# Substitutions in a minibinder against a Rad52/22 family protein

The target is a bacterial Rad52/22 family double-strand break repair protein.

Target sequence: MSDETDLARLRDPFAPADIEWRVQTAGEKNGKPWARVLAYVTNRAIMERFDEVVGPENWQNVYKEGPAGGVVCGLSVRVQRADGTADWVTKWDGAENTDVEPVKGGLSNAMKRAAVQWGIGRYLYDLEEGWANVTENGRFSAKTKDGKWFKWEPPALPEWATPKPRPATAEQMERIEALLARIADEKVTSIVRKRIAGGLTAPAADEALRYLETRAA

Starting binder sequence: SRFRRLDRFDDDFDEDFDFDDLTLRDLVRLLRSFGLRGLRRSDYIVYRYRYYRGVNIVIIRIKDFQVLIRYRDGRIRVYRKPGEDYNINEALSF

Predicted complex (target, then binder):
């Protein structure tokens, strides 16, 4: 059994439910409200990701006042060293940086910035401009600069910024290979082998199993 | 457990406390309402904020003691214990 912690999983995309959209600016054009919105990972999702990837005992957050009165957050993770020992590594953000806007506000914002140092939510920086979907049935409310209230829904995340299915399990692959060995029709087997070569996900492996099972009968 | 529950002393505390957007000012106000006064932003308050199985947990280290704050379903409970090292399993088991 592997005890390895795969810190690369910290970079994985989050489901839309774990993404909080906030209005950056809002205005009005031709009588119609508009809003530019930014995506953030929720603090709960950040903490759950650390719990899942490294375990609740193997990470910590700490906060302190920064040099200019802002809030800084340190996120520490217990990591395995090359020599087999473990050590705590801390990554900080929220400190003022002469080339970067200082972190203002509360503990939530400081932790979100520090989490990016660990890779969490970093992909959100690659999103194109987000625009609110203004609609009377929107879950969220905002106000234009001139004080006009409107309701809105978040934009959809692009496919590349959504969770990818996990790879096919060893059990799924063993079952697929067993079925492939029983099927003589090369047109059938070549289709599945091409998909295997391209990297099979767990849902796609289930599809392949259903496909092959009808052919092996 | 070595954590002792604190009683609220200050009726002016607003129960609208937002654990999803905490500031240091909010934490100081909360601690004051439970009788922990004289804390300043310049003091070395080392704290941890965790969310685990529906419970928000804040752990604050102040010189010679620790404060544990638990929040679930609109209920805030605050505890104090002597200044020993933080133990996540102890904090999660309350």
């Amino acid at each position: 059994m592997s005890d390895e912690t795969d810190l690369a999983r910290l970079r994985d995309p989050f489901a839309p439910a774990d993404i909080e959209w906030r209005v950056q600016t809002a205005g009005e054009k031709n009588g119609k409200p508009w809003a530019r919105v930014l995506a953030y990972v929720t603090n709960r999702a950040i903490m759950e990701r650390f719990d899942e990837v490294v375990g609740p005992e193997n990470w910590q957050n700490v906060y302190k006042e920064g040099p200019a009165g802002g809030v800084v957050c340190g996120l520490s993770v217990r990591v395995q060293r090359a020599d087999g020992t473990a050590d705590w590594v801390t990554k900080w953000d929220g400190a003022e940086n002469t080339d970067v806007e200082p972190v203002k506000g509360g503990l939530s914002n400081a932790m979100k910035r520090a989490a990016v140092q660990w890779g969490i939510g970093r992909y959100l920086y690659d999103l194109e401009e987000g625009w609110a979907n203004v609609t009377e049935n929107g879950r969220f409310s905002a106000k234009t600069k001139d004080g006009k209230w409107f309701k809105w829904e978040p934009p959809a995340l692009p496919e590349w910024a959504t969770p990818k299915p996990r790879p096919a399990t060893a059990e799924q692959m063993e079952r697929i290979e067993a079925l492939l060995a029983r099927i003589a029709d090369e047109k059938v087997t070549s289709i599945v082998r091409k998909r295997i070569a391209g990297g099979l996900t767990a849902p796609a492996a289930d599809e392949a199993l259903r496909y092959l099972e009808t052919r092996a009968a | 457990s070595r954590f002792r529950r604190l009683d609220r002393f200050d009726d002016d505390f607003d129960e609208d406390f937002d654990f999803d957007d905490l500031t240091l000012r909010d934490l100081v106000r909360l601690l004051r309402s439970f009788g922990l006064r004289g804390l300043r932003r310049s003091d070395y308050i080392v704290y941890r904020y965790r969310y685990y199985r529906g419970v928000n947990i804040v752990i604050i280290r102040i010189k010679d003691f620790q404060v544990l704050i638990r929040y679930r379903d609109g209920r805030i409970r605050v505890y104090r214990k002597p200044g020993e090292d933080y133990n996540i399993n102890e904090a999660l088991s309350f």

Nothing here is measured at the bench: all structures and all effects on binding are a model's predictions.

## Step 1: R41A + Y51F

The binder loses a positive charge at loop residue R41 and a hydroxyl at Y51, in its first strand. The starting design, which serves as the parent sequence, cannot be placed reliably on the target, so neither residue has assignable contacts.

The predicted effect is negative. The variant has no dependable placement either, leaving no contacts to explain the result, and both substitutions are dropped.

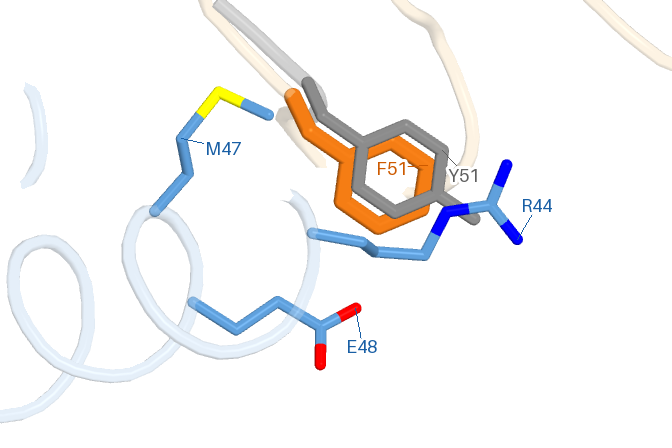
Binder substitution Y51F, with the old side chain in gray, the new one in orange and target residues R44, M47 and E48 in blue. The close-ups each come from a single predicted structure, whose polar contacts are dashed; a bond that most other predictions lack is treated as absent in the text.

## Step 2: Y47N + R50M

In the binder's first strand, aromatic Y47 becomes a small amide and charged R50 a nonpolar methionine. Neither original residue has a known partner.

The pair scores below the parent sequence and is not kept. The binding mode remains uncertain. Asparagine generally suits strands less well than tyrosine, but its effect cannot be separated from the loss of the arginine.

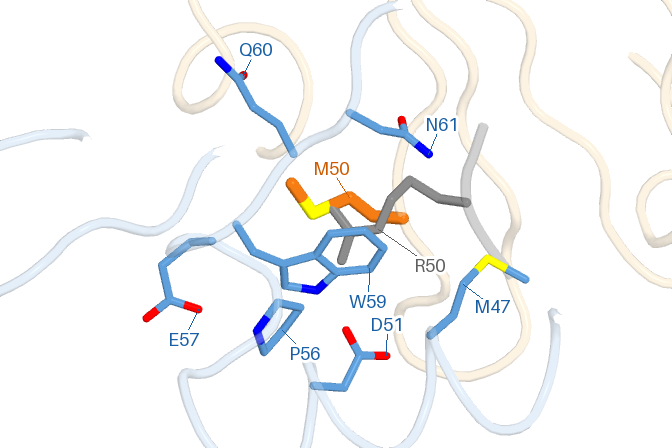
Binder substitution R50M with target residues M47, D51, P56, E57, W59, Q60 and N61.

## Step 3: Y51E + Y52K

Two adjacent tyrosines of the binder's first strand, their contacts undetermined, give way to oppositely charged residues.

This is predicted to weaken binding, and the tyrosines stay. No trustworthy complex emerges. Flexible charged chains may be poor replacements for the broad packing surfaces of rings, though that inference rests on chemistry alone.

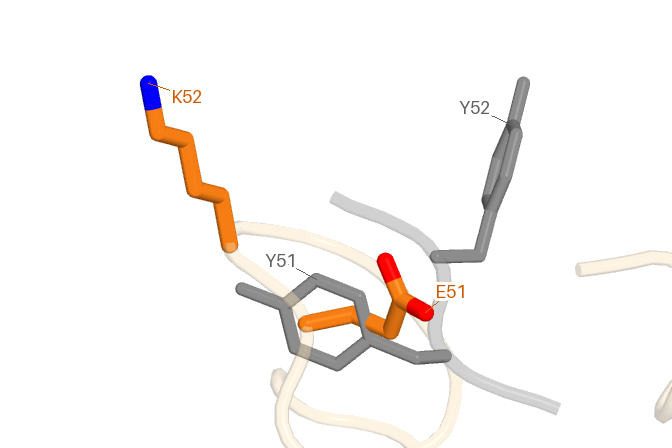
Binder substitutions Y51E + Y52K, with the old binder laid onto the new pose and no target residue near enough to draw.

## Step 4: S42H + R50F

Histidine replaces the binder's loop residue S42, and phenylalanine replaces strand residue R50. What the old side chains touch is unresolved.

The combination is predicted to be damaging and is discarded. Although phenylalanine is usually comfortable in a strand, the binder still finds no clear position, and the cause of the decline is unknown.

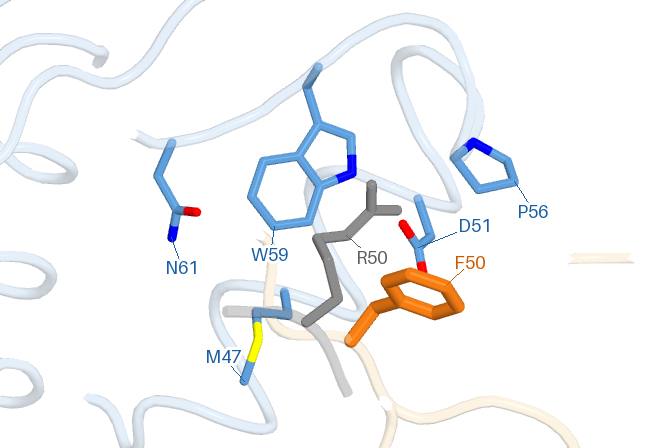
Binder substitution R50F with target residues M47, D51, P56, W59 and N61.

## Step 5: T23D + I88Y

Binder residue T23, in an already acidic loop, becomes aspartate, while I88 in the second helix becomes tyrosine. Neither has established contacts.

The variant scores below the parent sequence, which is retained. Charge crowding in the loop or extra bulk on the helix could be responsible, but there is no reliable interface against which to judge either idea.

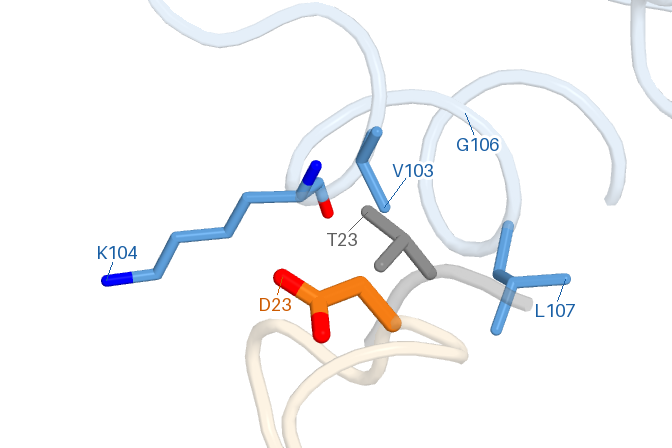
Binder substitution T23D with target residues V103, K104, G106 and L107.

## Step 6: Y47Q + R50W

The binder's strand residues Y47 and R50, still without defined partners, change to glutamine and tryptophan.

Binding is predicted to weaken, so neither change is carried forward. The docking stays ambiguous. Tryptophan, like methionine and phenylalanine, cannot supply arginine's charge, although the accompanying substitution could equally account for the loss.

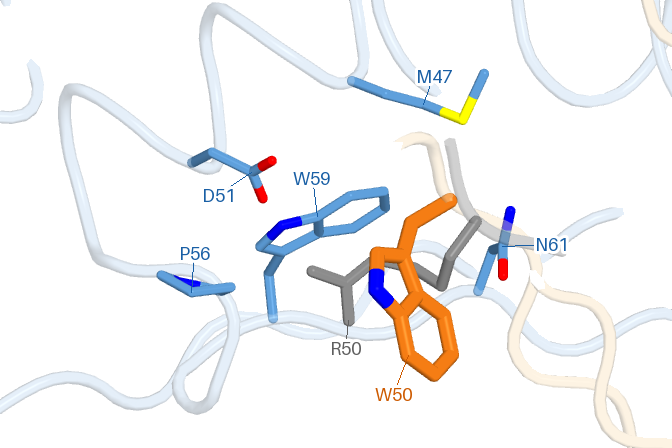
Binder substitution R50W with target residues M47, D51, P56, W59 and N61.

## Step 7: T23V + Y47Q

Glutamine at binder position 47 is now paired with valine at loop position 23, which keeps threonine's branched shape but trades its hydroxyl for a methyl group. The original contacts are unknown.

The predicted effect is negative, and the parent sequence stands. With the complex still poorly defined, no particular interaction accounts for the outcome.

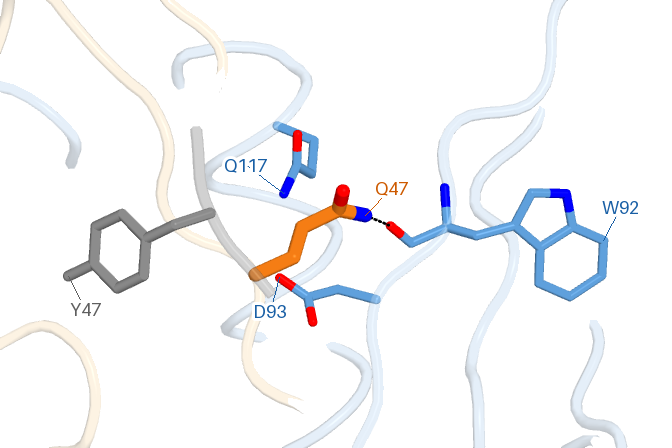
Binder substitution Y47Q, with the old binder laid onto the new pose and target residues W92, D93 and Q117 drawn.

## Step 8: R41T + R50I

Two binder arginines with no assigned partners, R41 in a loop and R50 in the first strand, become shorter, branched, neutral residues.

The pair is predicted to be damaging and is set aside. Placement remains doubtful. Every variant lacking R50 has fared worse, which hints that the arginine is useful, but each also carries a second substitution.

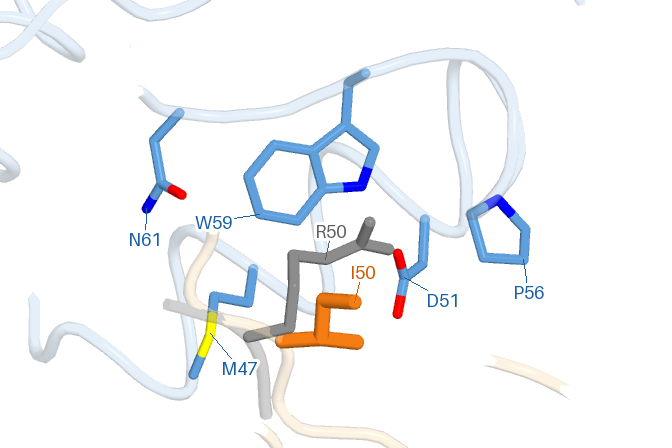
Binder substitution R50I with target residues M47, D51, P56, W59 and N61.

## Step 9: Y47R + Y52S

The binder's first strand exchanges Y47 for arginine and Y52 for serine. Neither ring can be matched to a target residue in the parent sequence.

This variant scores below the parent sequence and is dropped. It gives no credible binding geometry, so any cost of removing the two aromatic surfaces remains conjecture.

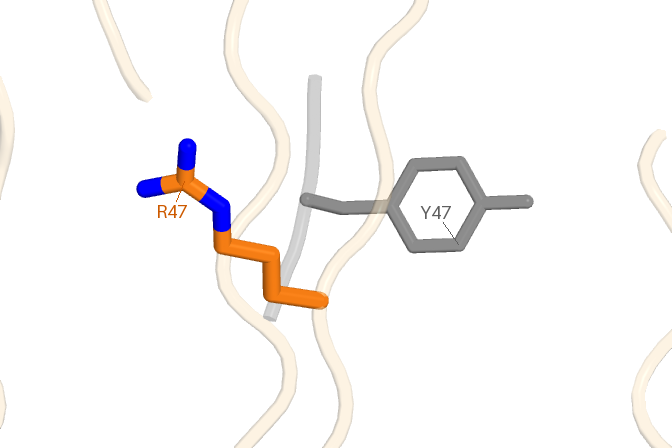
Binder substitution Y47R, with the old binder laid onto the new pose and no target residue within drawing range.

## Step 10: Y47L

Leucine, a smaller and wholly nonpolar residue, replaces the binder's strand residue Y47, whose contacts are undefined.

The substitution is predicted to be advantageous, and the variant becomes the parent sequence. The binder now takes a definite position, with its first strand alongside a target strand. L47 itself only grazes target N61 and V62, so direct contact hardly explains the gain. Leucine may instead help the binder strand settle, being less bulky than tyrosine and more hydrophobic than the asparagine, glutamine and arginine tried in earlier pairs.

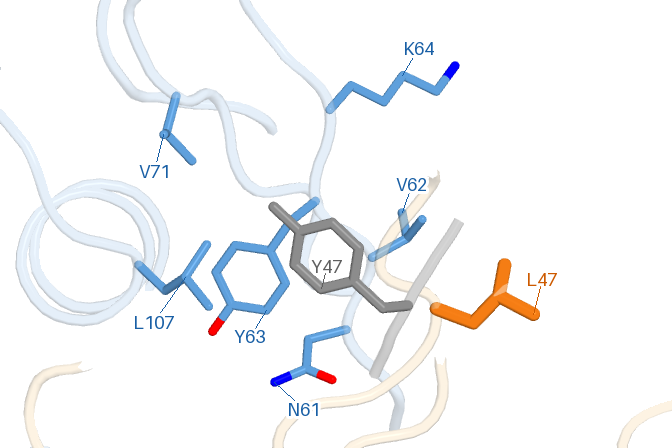
Binder substitution Y47L with target residues N61, V62, Y63, K64, V71 and L107.

## Step 11: R48K + Y49N

Two neighbors in the binder's first strand change to lysine and asparagine. In the parent sequence, R48 rests against target Q60 and hydrogen bonds both to it and to the backbone of target N61. Binder Y49 nestles against target M47, Y63 and L107, with a backbone hydrogen bond to N61.

The pair is predicted to be severely damaging and is rejected. The binder no longer has a reliable position. A likely cause is that asparagine cannot cover the hydrophobic patch occupied by the tyrosine ring, although R48K may also contribute.

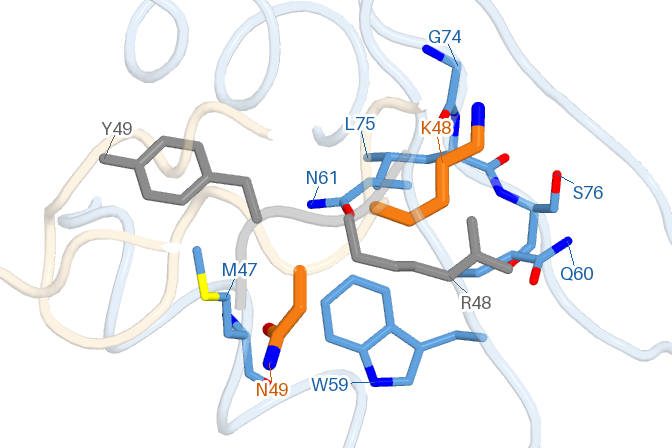
Binder substitutions R48K + Y49N, with the variant laid onto the earlier design's pose and target residues including M47, W59, Q60 and N61.

## Step 12: R41S + R48N

Two binder arginines become small polar residues. Loop residue R41 forms a salt bridge with target E65 and a hydrogen bond to the backbone of target G69. Strand residue R48 engages target Q60 and the N61 backbone.

The variant scores far above the parent sequence and replaces it. Binder S41 hydrogen bonds to target E65, and binder N48 pairs backbone to backbone with target N61. Elsewhere, binder L24 and L92 gain contact with target E65 and P56 respectively, while binder Y52 loses its packing against target D51. Shorter side chains may allow the two strands to pair more closely, but the benefit cannot be assigned to either substitution alone.

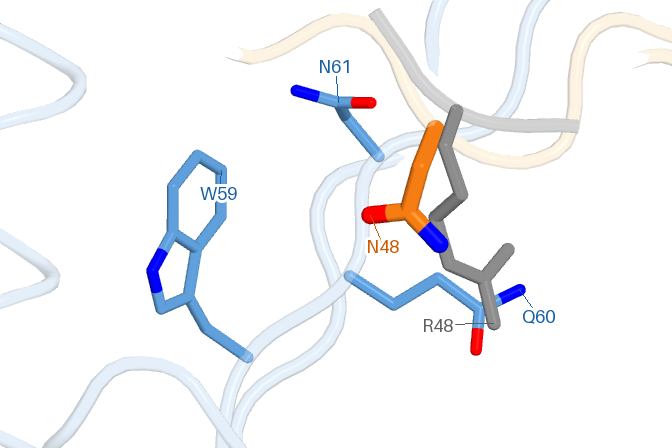
Binder substitution R48N with target residues W59, Q60 and N61.

## Step 13: D21N + Y44L

Both substitutions fall in binder loops. D21, which only brushes target S108, becomes its neutral amide, and Y44, which has no persistent target contact, becomes leucine.

Together they are predicted to strengthen binding, and both enter the parent sequence. Binder N21 hydrogen bonds to target S108, and binder L44 lightly meets target Y63 and K64. The bond from binder S41 to target E65 disappears. Asparagine can donate as well as accept hydrogen bonds, which may suit the target serine, though the leucine could share in the gain.

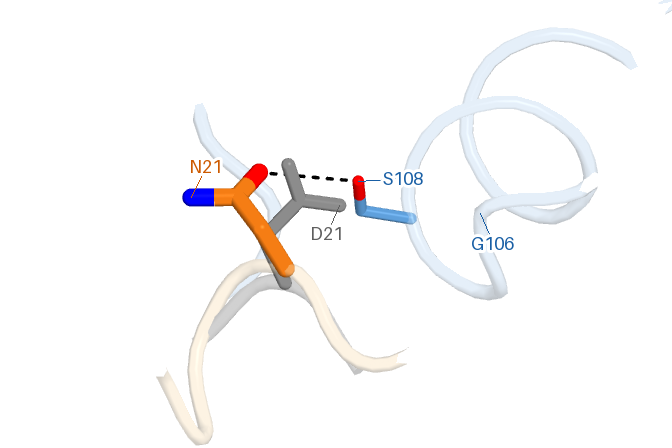
Binder substitution D21N with target residues G106 and S108.

## Step 14: N21I + L92I

Isoleucine replaces binder N21, the loop partner of target S108, and binder L92, which leans on target P56 from the second helix.

The predicted effect is negative, so the parent sequence is unchanged. Binder I21 keeps only marginal contact with target S108, and I92 makes no consistent target contact. A new backbone hydrogen bond from binder S42 to target E65 apparently does not compensate. Isoleucine's side chain cannot hydrogen bond, and its branching suits helices less well than leucine's, so either change could be costly.

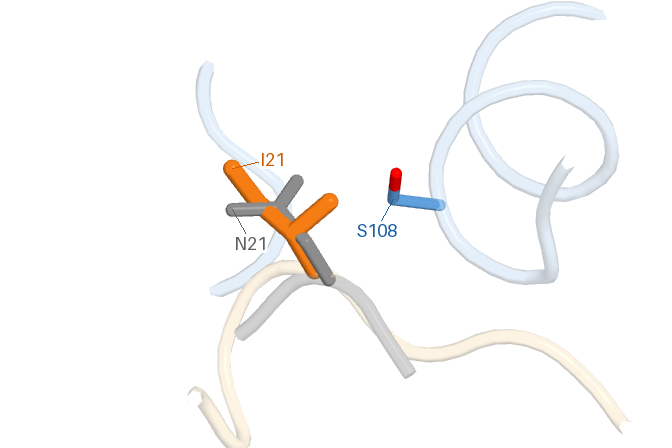
Binder substitution N21I with target residue S108.

## Step 15: V46D + L92F

Binder strand residue V46 becomes aspartate, and helix residue L92 becomes phenylalanine. V46 pairs with the backbone of target Y63 and lies against target Y63 and L107, while L92 contacts target P56.

Binding is predicted to weaken sharply, and the variant is discarded. The complex can no longer be modelled with confidence. Aspartate plausibly brings an uncompensated charge onto a hydrophobic surface and disfavors strand pairing, but the larger ring at binder position 92 cannot be excluded as a cause.

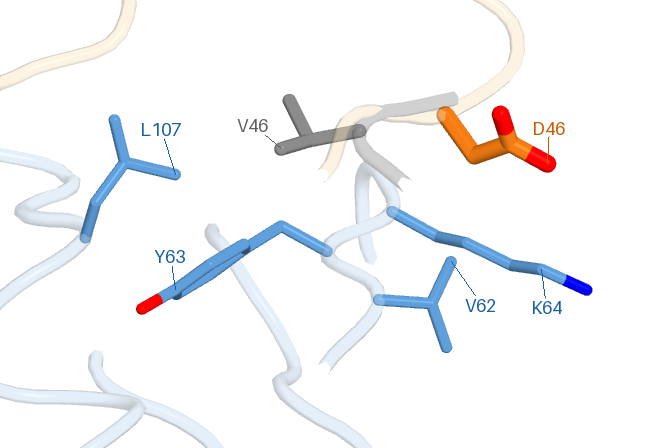
Binder substitution V46D with target residues V62, Y63, K64 and L107.

## Step 16: Y49M + I88R

Methionine replaces binder Y49, the strand residue that spans target M47, Y63 and L107. Arginine replaces binder I88, which skims target E57 from the second helix.

The variant scores far below the parent sequence and is not adopted. Binder M49 preserves the backbone bond to target N61, but of the hydrophobic patch it reaches only Y63. Binder R88 lies against target Q60 and hydrogen bonds to it. The binder's acidic loop also changes partners: F19 bonds through its backbone to target S108, and D20 meets target T42 and the N43 backbone.

Against these gains, binder N21 loses its bond to target S108, L24 its contact with target V71, and N48 its backbone pairing with target N61. A flexible methionine may anchor the strand less well than a ring, though R88 could also drive the rearrangement.

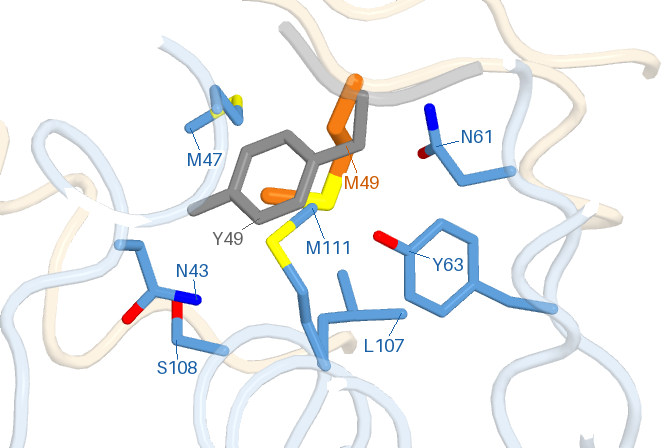
Binder substitution Y49M with target residues N43, M47, N61, Y63, L107, S108 and M111.

## The resulting design: D21N + R41S + Y44L + Y47L + R48N

The best design combines the substitutions of steps 10, 12 and 13. It scores far above the starting design, and its interface is predicted with confidence.

Final binder sequence: SRFRRLDRFDDDFDEDFDFDNLTLRDLVRLLRSFGLRGLRSSDLIVLNYRYYRGVNIVIIRIKDFQVLIRYRDGRIRVYRKPGEDYNINEALSF

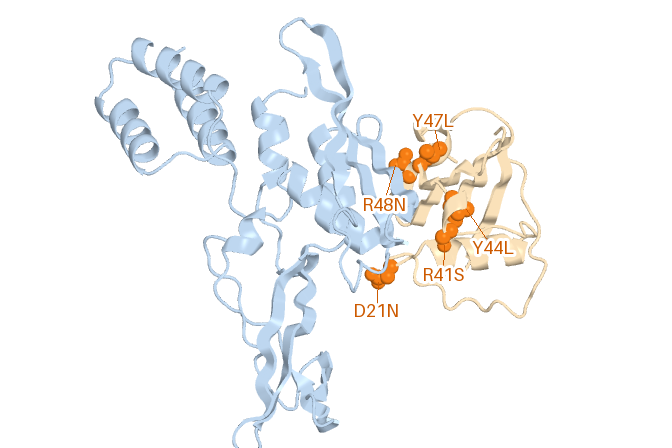
The whole final complex, with the target in pale blue, the binder in pale orange and side chains that differ from the start as orange spheres.

## What this target wants from a binder

The predictions favor a binder strand that pairs with the target's strand, joining the backbones of binder V46 and N48 to those of target Y63 and N61. Hydrophobic packing accompanies this pairing: binder V46 and Y49 cover target Y63 and L107, and Y49 also reaches target M47. The preferred binder pattern is a nonpolar residue at 46, leucine at 47, a compact polar residue at 48 and an aromatic ring at 49. Only the leucine is supported by an isolated substitution.

Further along the strand, the best design keeps a positive charge and two rings. Binder R50 forms a salt bridge with target D51 and hydrogen bonds to the backbones of target P56 and W59. Binder Y51 lies against target R44 and hydrogen bonds to it, and binder Y52 contacts target D51 and P56 in the final complex.

A second contact region involves binder positions 20 to 24. D20 forms a salt bridge with target R44, N21 hydrogen bonds to target S108, and L22 pairs with the backbone of target L107. Binder T23 meets target G105, and L24 fits against target E65, V71 and L107. At the margins, the favored binder has serine at 41 and leucines at 44 and 92.

The predictions argue most strongly against combinations that put a charge at binder position 46 or remove the ring at 49. They also disfavor, less sharply, the tested pairs that remove binder R50, Y51 or Y52, or that replace N21 and L92 with isoleucine. New peripheral contacts appear to be a poor exchange for the strand pairing and its hydrophobic anchor.